Side-chain changes in an antibody Fv modelled against a MarR-type helix-turn-helix protein

The target is an HTH marR-type domain-containing protein, and the sequence used may represent a single domain of it. The site comprises helices rich in acidic residues and adjoining loops that expose glycines and hydrophobic side chains.

Target sequence: MLEPRQLNETDREILEFMARDGGRVTPSWVAEETDNKRAYVSQRLKRLKEHAHIEQPHRGLWVLVDDPREADDE

Starting Fv: VH: QVQLQQSGAELARPGASVKLSCKATGYTFTRYPIQWVKQRPGQGMEWIGAILPRSGSTRYTQKFKGKATLTADKSSSTAFMQLRSLASEDSAVYYCARVTYLYRRAGTDYWGQGTTLTVSS VL: QAVVTQESALTTSPGETVTLTCRSSTGAVDVFNYVNWVQEKPDHLFTGLIGGTSNRLPGVPARFSGSLIGDKAALTITGAQTEDEAIYFCALTYRGLTVFGGGTKLTVL

All structures and outcomes here are computed rather than measured, and real binding may differ. Residues are numbered sequentially along each chain, not by an antibody scheme. Each variant is built on and compared with the reference, the best design up to that point.

(1) Heavy-chain p.Tyr101Ser replaces a CDR-H3 ring that lies against target Ala19, Gly22, Gly23 and Leu64. Compared with the reference, the variant shows a large loss of predicted affinity. It cannot be placed reliably on the target, probably because serine is too small and polar to cover this patch.

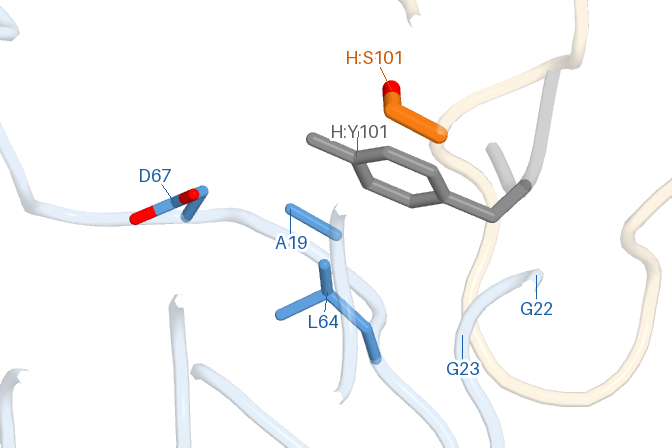
Heavy-chain p.Tyr101Ser overlaid on the reference pose, with the old side chain gray, the new one orange, and target residues including Ala19, Gly22, Gly23 and Leu64 blue. Dashes in these pictures mark polar contacts in a single prediction; the text follows the consensus of the predictions, so the two can differ.

(2) Heavy-chain p.Arg104Ser replaces the salt-bridge partner of target Glu55, and light-chain p.Phe32Met replaces a ring touching target Thr26, His58 and Leu61. The predicted effect on binding is unfavorable. The serine only grazes the target, while the methionine meets target Thr26 and Trp29. The missing charge pair is a plausible cause, although neither change is isolated.

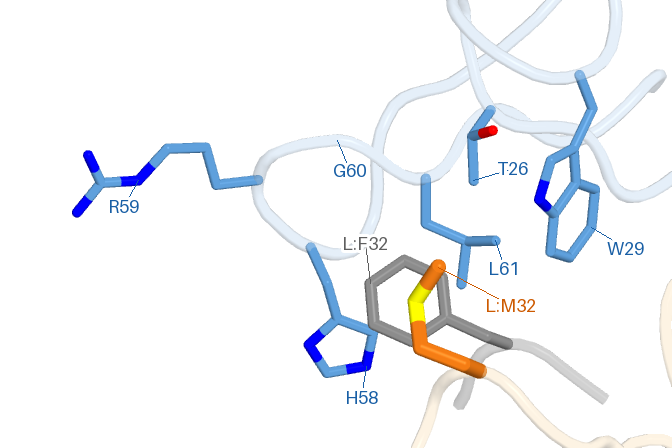
Light-chain p.Phe32Met with target Thr26, Trp29, His58 and Leu61.

(3) Heavy-chain p.Tyr101Arg substitutes a long, charged side chain for the ring on target Ala19, Gly22, Gly23 and Leu64. Computed affinity declines steeply from the reference. No dependable binding pose emerges. Together with the serine result, this suggests that the patch needs a broad nonpolar face, which length alone cannot supply.

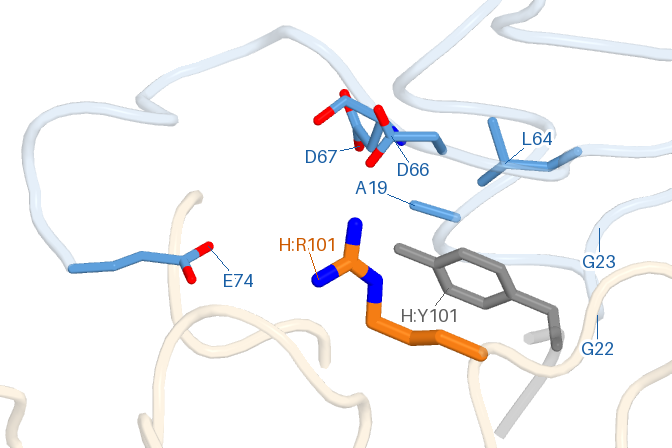
Heavy-chain p.Tyr101Arg overlaid on the reference pose, with target Ala19, Gly22, Gly23 and Leu64.

(4) Heavy-chain p.Pro33Leu alters a CDR-H1 residue that just brushes target Ala19. Relative to the reference, the variant gains predicted affinity, and the change is carried forward. The leucine rests against target Arg20, and heavy-chain Leu102 now reaches target Leu64, although light-chain Tyr34 leaves target Gly22. Added nonpolar contact may account for the gain.

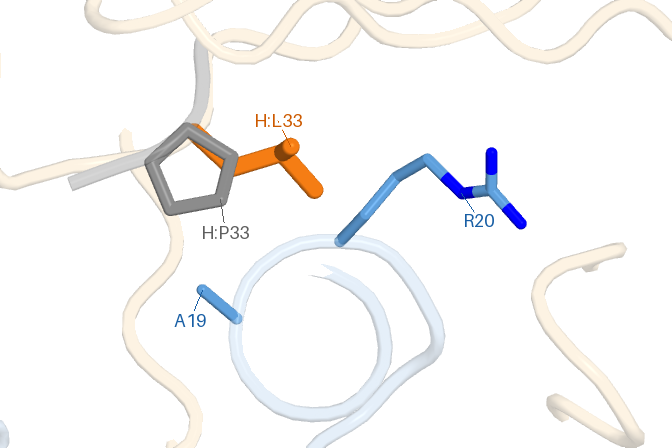
Heavy-chain p.Pro33Leu with target Ala19 and Arg20.

(5) Heavy-chain p.Thr100Asp and p.Tyr101Phe alter a threonine with no persistent target contact and the tyrosine now lying on target Asp21, Gly22 and Gly23. The binding prediction is favorable, and both changes enter the reference. The aspartate also lacks a stable contact, whereas the phenylalanine covers target Ala19, Gly22 and Leu64 and forms a main-chain hydrogen bond with target Gly23. Removing the hydroxyl may let the ring settle better, but an indirect contribution from the aspartate cannot be excluded.

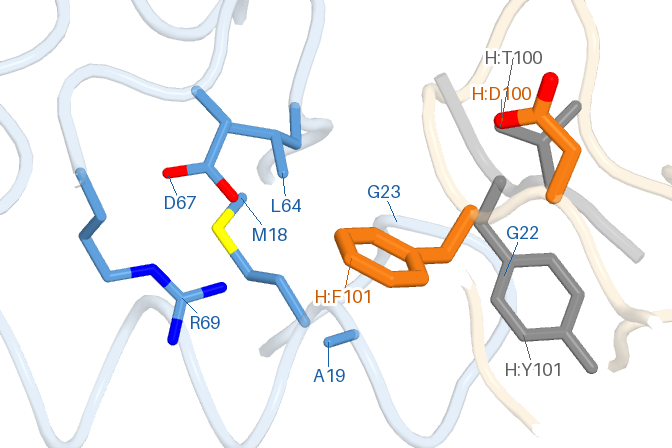
Heavy-chain p.Thr100Asp and p.Tyr101Phe with target Ala19, Gly22, Gly23 and Leu64.

(6) Light-chain p.Arg95Lys and p.Gly96Pro change adjacent CDR-L3 residues. The arginine lies on target Trp29 and pairs with target Glu32 and Glu33, and the glycine skims target Arg20 and Asp21. Modelled affinity falls far below the reference, and the pose becomes uncertain. Lysine keeps the charge but lacks the flat guanidinium group that suits both a ring and carboxylates, while proline restricts the backbone. Either could be responsible.

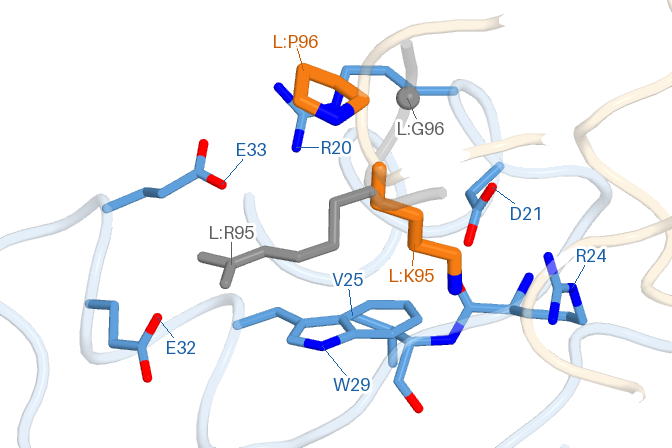
Light-chain p.Arg95Lys and p.Gly96Pro overlaid on the reference pose, with target Asp21, Trp29, Glu32 and Glu33.

(7) Heavy-chain p.Leu33Thr and p.Tyr103Pro replace a leucine now only grazing target Ala19 and a tyrosine that contacts target Val63 and shares a main-chain hydrogen bond with target Leu64. Against the reference, the variant loses predicted affinity. The threonine bonds to the backbone of target Ala19, but the proline scarcely reaches target Leu64, and heavy-chain Phe101 loses its bond to target Gly23. Proline has no amide hydrogen and may disrupt the backbone pairing of CDR-H3.

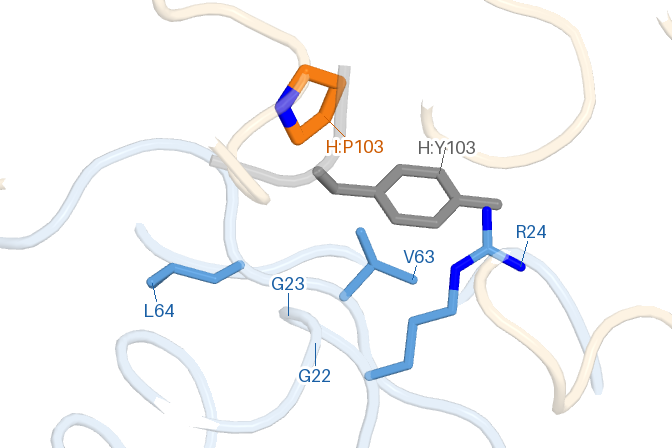
Heavy-chain p.Tyr103Pro with target Gly23, Val63 and Leu64.

(8) Heavy-chain p.Arg54His changes a CDR-H2 arginine that pairs with target Asp67, touches target Arg69 and Asp73, and bonds to the backbone of target Glu70. The predicted effect on binding is neutral, and the arginine stays. Histidine keeps only the backbone bond. Relief of repulsion from target Arg69 may offset the lost salt bridge.

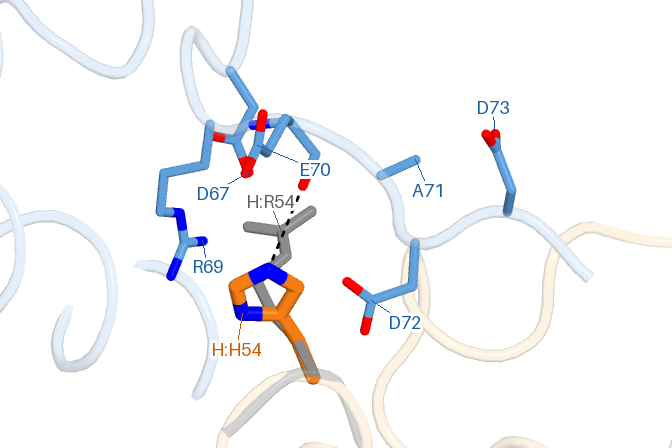
Heavy-chain p.Arg54His with target Asp67, Arg69, Glu70 and Asp73.

(9) Light-chain p.Phe32Val shortens the side chain lying on target Thr26 and Leu61. Computed affinity shows no real departure from the reference, which is kept. The valine makes only glancing contact with target Trp29 and Leu61, while heavy-chain Arg31 gains salt bridges to target Glu70 and Asp73. The ring may be dispensable, or these distant contacts may compensate.

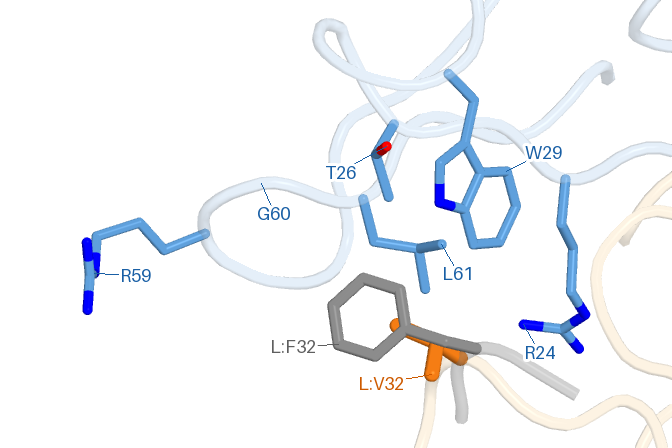
Light-chain p.Phe32Val with target Thr26, Trp29 and Leu61.

(10) Heavy-chain p.Tyr103His alters the residue engaging target Val63 and Leu64, and light-chain p.Tyr94Arg replaces a ring against target Trp29. Compared with the reference, the variant shows a large loss of expected affinity and has no well-defined pose. Histidine offers less nonpolar surface, and the new arginine may repel light-chain Arg95, but the two effects cannot be separated.

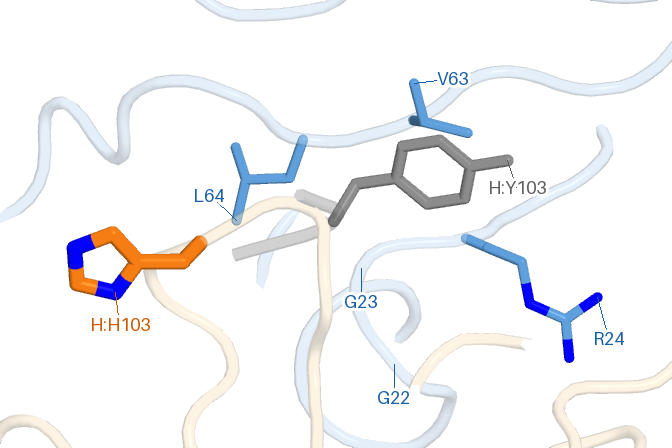
Heavy-chain p.Tyr103His overlaid on the reference pose, with target Arg24, Val63 and Leu64.

(11) Heavy-chain p.Arg54Trp replaces the arginine contacting target Asp67, Arg69, Glu70 and Asp73, and light-chain p.Tyr94His replaces the tyrosine on target Trp29. The binding prediction is strongly unfavorable, with no trustworthy placement. Since histidine is tolerated at heavy-chain position 54, lost charge alone is an unlikely cause. The bulk of tryptophan or the loss of the tyrosine is more plausible.

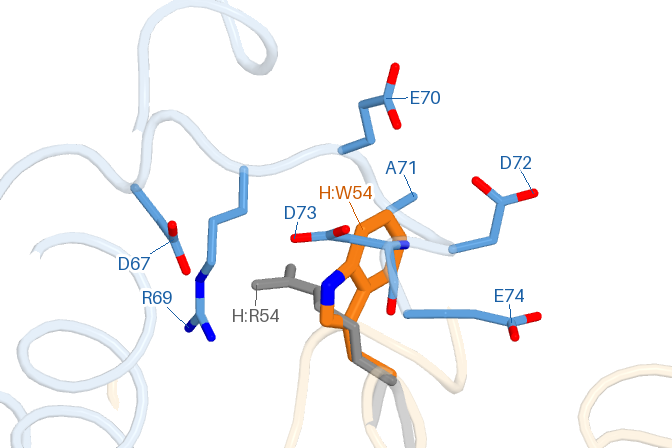
Heavy-chain p.Arg54Trp overlaid on the reference pose, with target Asp67, Arg69, Glu70 and Asp73.

(12) Heavy-chain p.Thr30Met changes a residue that touches target Ala71 and bonds to its backbone, and light-chain p.Phe32Arg replaces the ring on target Thr26 and Leu61. Modelled affinity declines sharply from the reference, and the contacts cannot be assigned. A positive charge near target Arg24 and Arg59 may be poorly accommodated, though the methionine could also contribute.

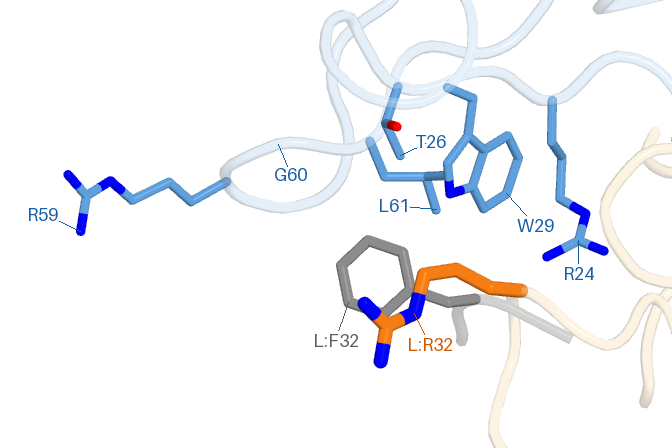
Light-chain p.Phe32Arg overlaid on the reference pose, with target Arg24, Thr26, Arg59 and Leu61.

(13) Light-chain p.Phe32Arg and p.Tyr94Val replace two rings, the first on target Thr26 and Leu61 and the second on target Trp29. Relative to the reference, predicted affinity is much lower, and no reliable complex is obtained. The recurrence casts suspicion on the arginine, but the other variants lacking light-chain Tyr94 also fare very poorly.

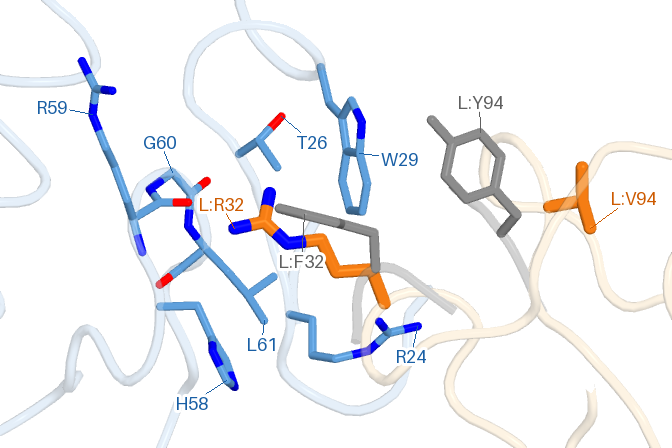
Light-chain p.Phe32Arg and p.Tyr94Val overlaid on the reference pose, with target Arg24, Thr26, Trp29 and Leu61.

(14) Heavy-chain p.Thr30Val replaces the threonine bonded to target Ala71. Light-chain p.Val31Leu lengthens a residue that touches target His58 and Leu61 and bonds through its backbone to target Arg24. The predicted effect on binding is favorable, and both changes are carried forward. The leucine keeps the same partners, perhaps filling the space better. The new valine only brushes target Asp73, but heavy-chain Thr28 and Arg31 now contact that residue, the latter with a salt bridge. Either this CDR-H1 adjustment or the leucine could explain the gain.

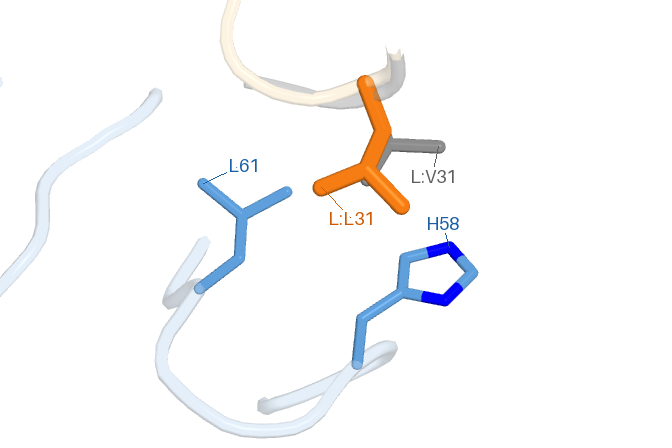
Light-chain p.Val31Leu with target His58 and Leu61.

(15) Heavy-chain p.Leu33Arg and p.Tyr103Phe alter a leucine skimming target Ala19 and Arg20 and a tyrosine engaging target Arg24, Val63 and Leu64. Computed affinity drops far below the reference. The arginine bonds to the backbone of target Arg20, and the phenylalanine keeps the earlier contacts and adds target Val65, so the local contacts do not explain the drop. Separation of heavy-chain Thr28 and Arg31 from target Asp73 may contribute.

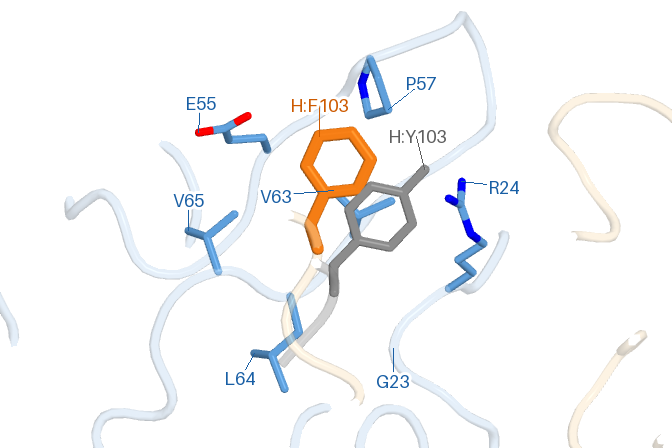
Heavy-chain p.Tyr103Phe with target Arg24, Val63, Leu64 and Val65.

(16) Heavy-chain p.Leu52Val and p.Arg104Tyr replace a leucine spanning target Glu16, Ala19 and Arg20 and the arginine paired with target Glu55. Against the reference, the variant loses predicted affinity. The valine reaches only target Glu16, while the tyrosine hydrogen-bonds to target Glu55 and touches target Val65. Reduced helix coverage, the lost salt bridge or both may be responsible.

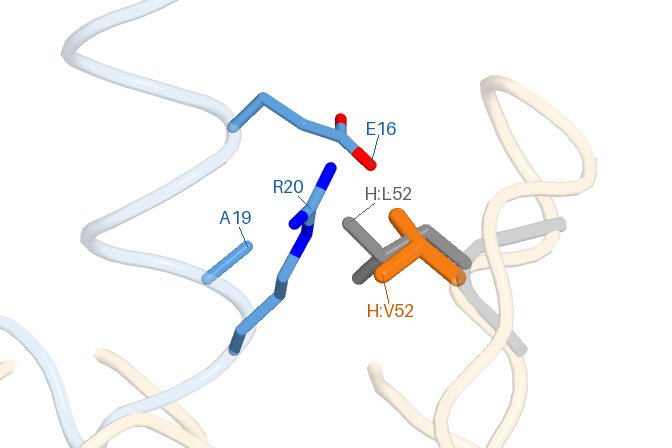
Heavy-chain p.Leu52Val with target Glu16, Ala19 and Arg20.

(17) Heavy-chain p.Ala106His enlarges a residue sitting against target Gly22. The binding prediction is unfavorable. The histidine makes only marginal contact there, and heavy-chain Phe101 loses its main-chain bond to target Gly23. A small side chain probably lets CDR-H3 approach the target loop more closely.

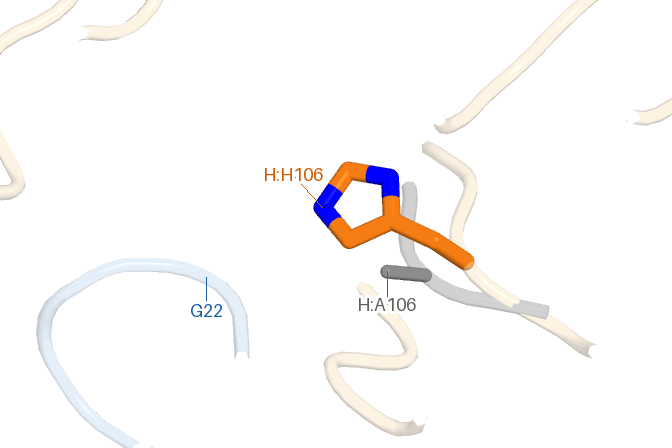
Heavy-chain p.Ala106His with target Gly22.

(18) Heavy-chain p.Leu102Thr replaces a leucine on target Leu64, and light-chain p.Tyr94Met replaces a tyrosine that now merely grazes target Asp21. Modelled affinity declines greatly from the reference. The threonine contacts target Val65 instead, the methionine remains peripheral, and heavy-chain Leu52 and Phe101 lose contacts with the target helix. Poorer nonpolar packing or a supporting role for the tyrosine could underlie the decline.

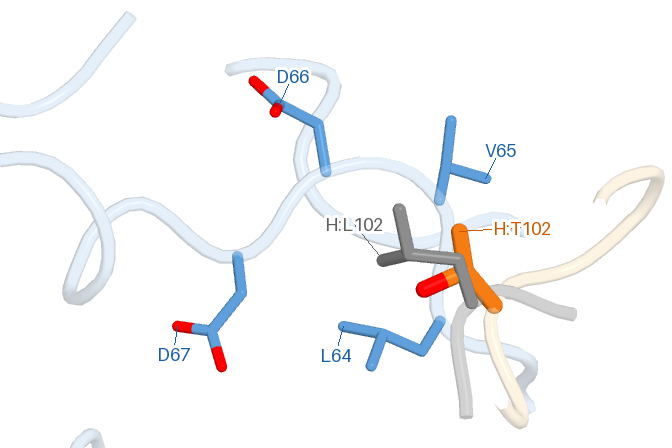
Heavy-chain p.Leu102Thr with target Leu64 and Val65.

The best design is variant 14, which is predicted to bind far better than the starting Fv. It carries heavy-chain p.Thr30Val, p.Pro33Leu, p.Thr100Asp and p.Tyr101Phe with light-chain p.Val31Leu, and its interface is modelled with confidence.

Final Fv: VH: QVQLQQSGAELARPGASVKLSCKATGYTFVRYLIQWVKQRPGQGMEWIGAILPRSGSTRYTQKFKGKATLTADKSSSTAFMQLRSLASEDSAVYYCARVDFLYRRAGTDYWGQGTTLTVSS VL: QAVVTQESALTTSPGETVTLTCRSSTGAVDLFNYVNWVQEKPDHLFTGLIGGTSNRLPGVPARFSGSLIGDKAALTITGAQTEDEAIYFCALTYRGLTVFGGGTKLTVL

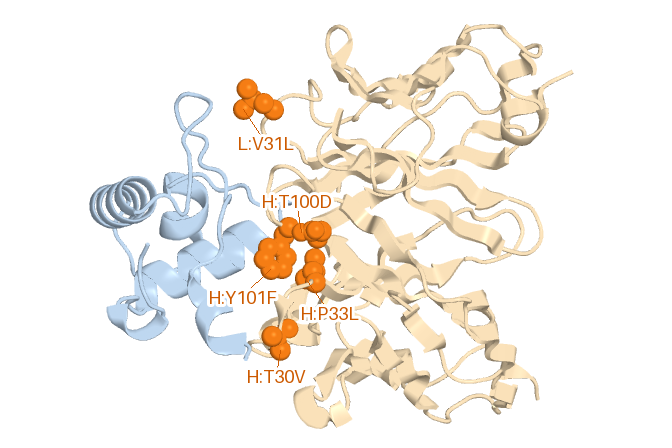
The final complex, with the target pale blue, the Fv pale orange and side chains that differ from the start as orange spheres.

The predictions favor a largely nonpolar CDR-H3 core: heavy-chain Phe101 over target Ala19, Gly22 and Leu64, heavy-chain Leu102 and Tyr103 alongside it, and a small residue at heavy-chain position 106. Main-chain hydrogen bonds tie this loop to target Gly23 and Leu64. Around it, the favored design has leucines at heavy-chain positions 33 and 52 and light-chain position 31, while light-chain position 32 accepts phenylalanine or valine. Arginines meet the acidic rim, with heavy-chain Arg31 at target Asp73, heavy-chain Arg104 at target Glu55, and light-chain Arg95 at target Glu32 and Glu33. Heavy-chain position 54 accepts arginine or histidine.

The predictions argue most directly against serine or arginine at heavy-chain position 101 and histidine at heavy-chain position 106. Less certainly, because the evidence comes from paired changes, they disfavor proline at heavy-chain position 103 or light-chain position 96, arginine at heavy-chain position 33 or light-chain position 32, and replacement of heavy-chain Arg104 or light-chain Tyr94, even though that tyrosine makes little direct contact in the final model.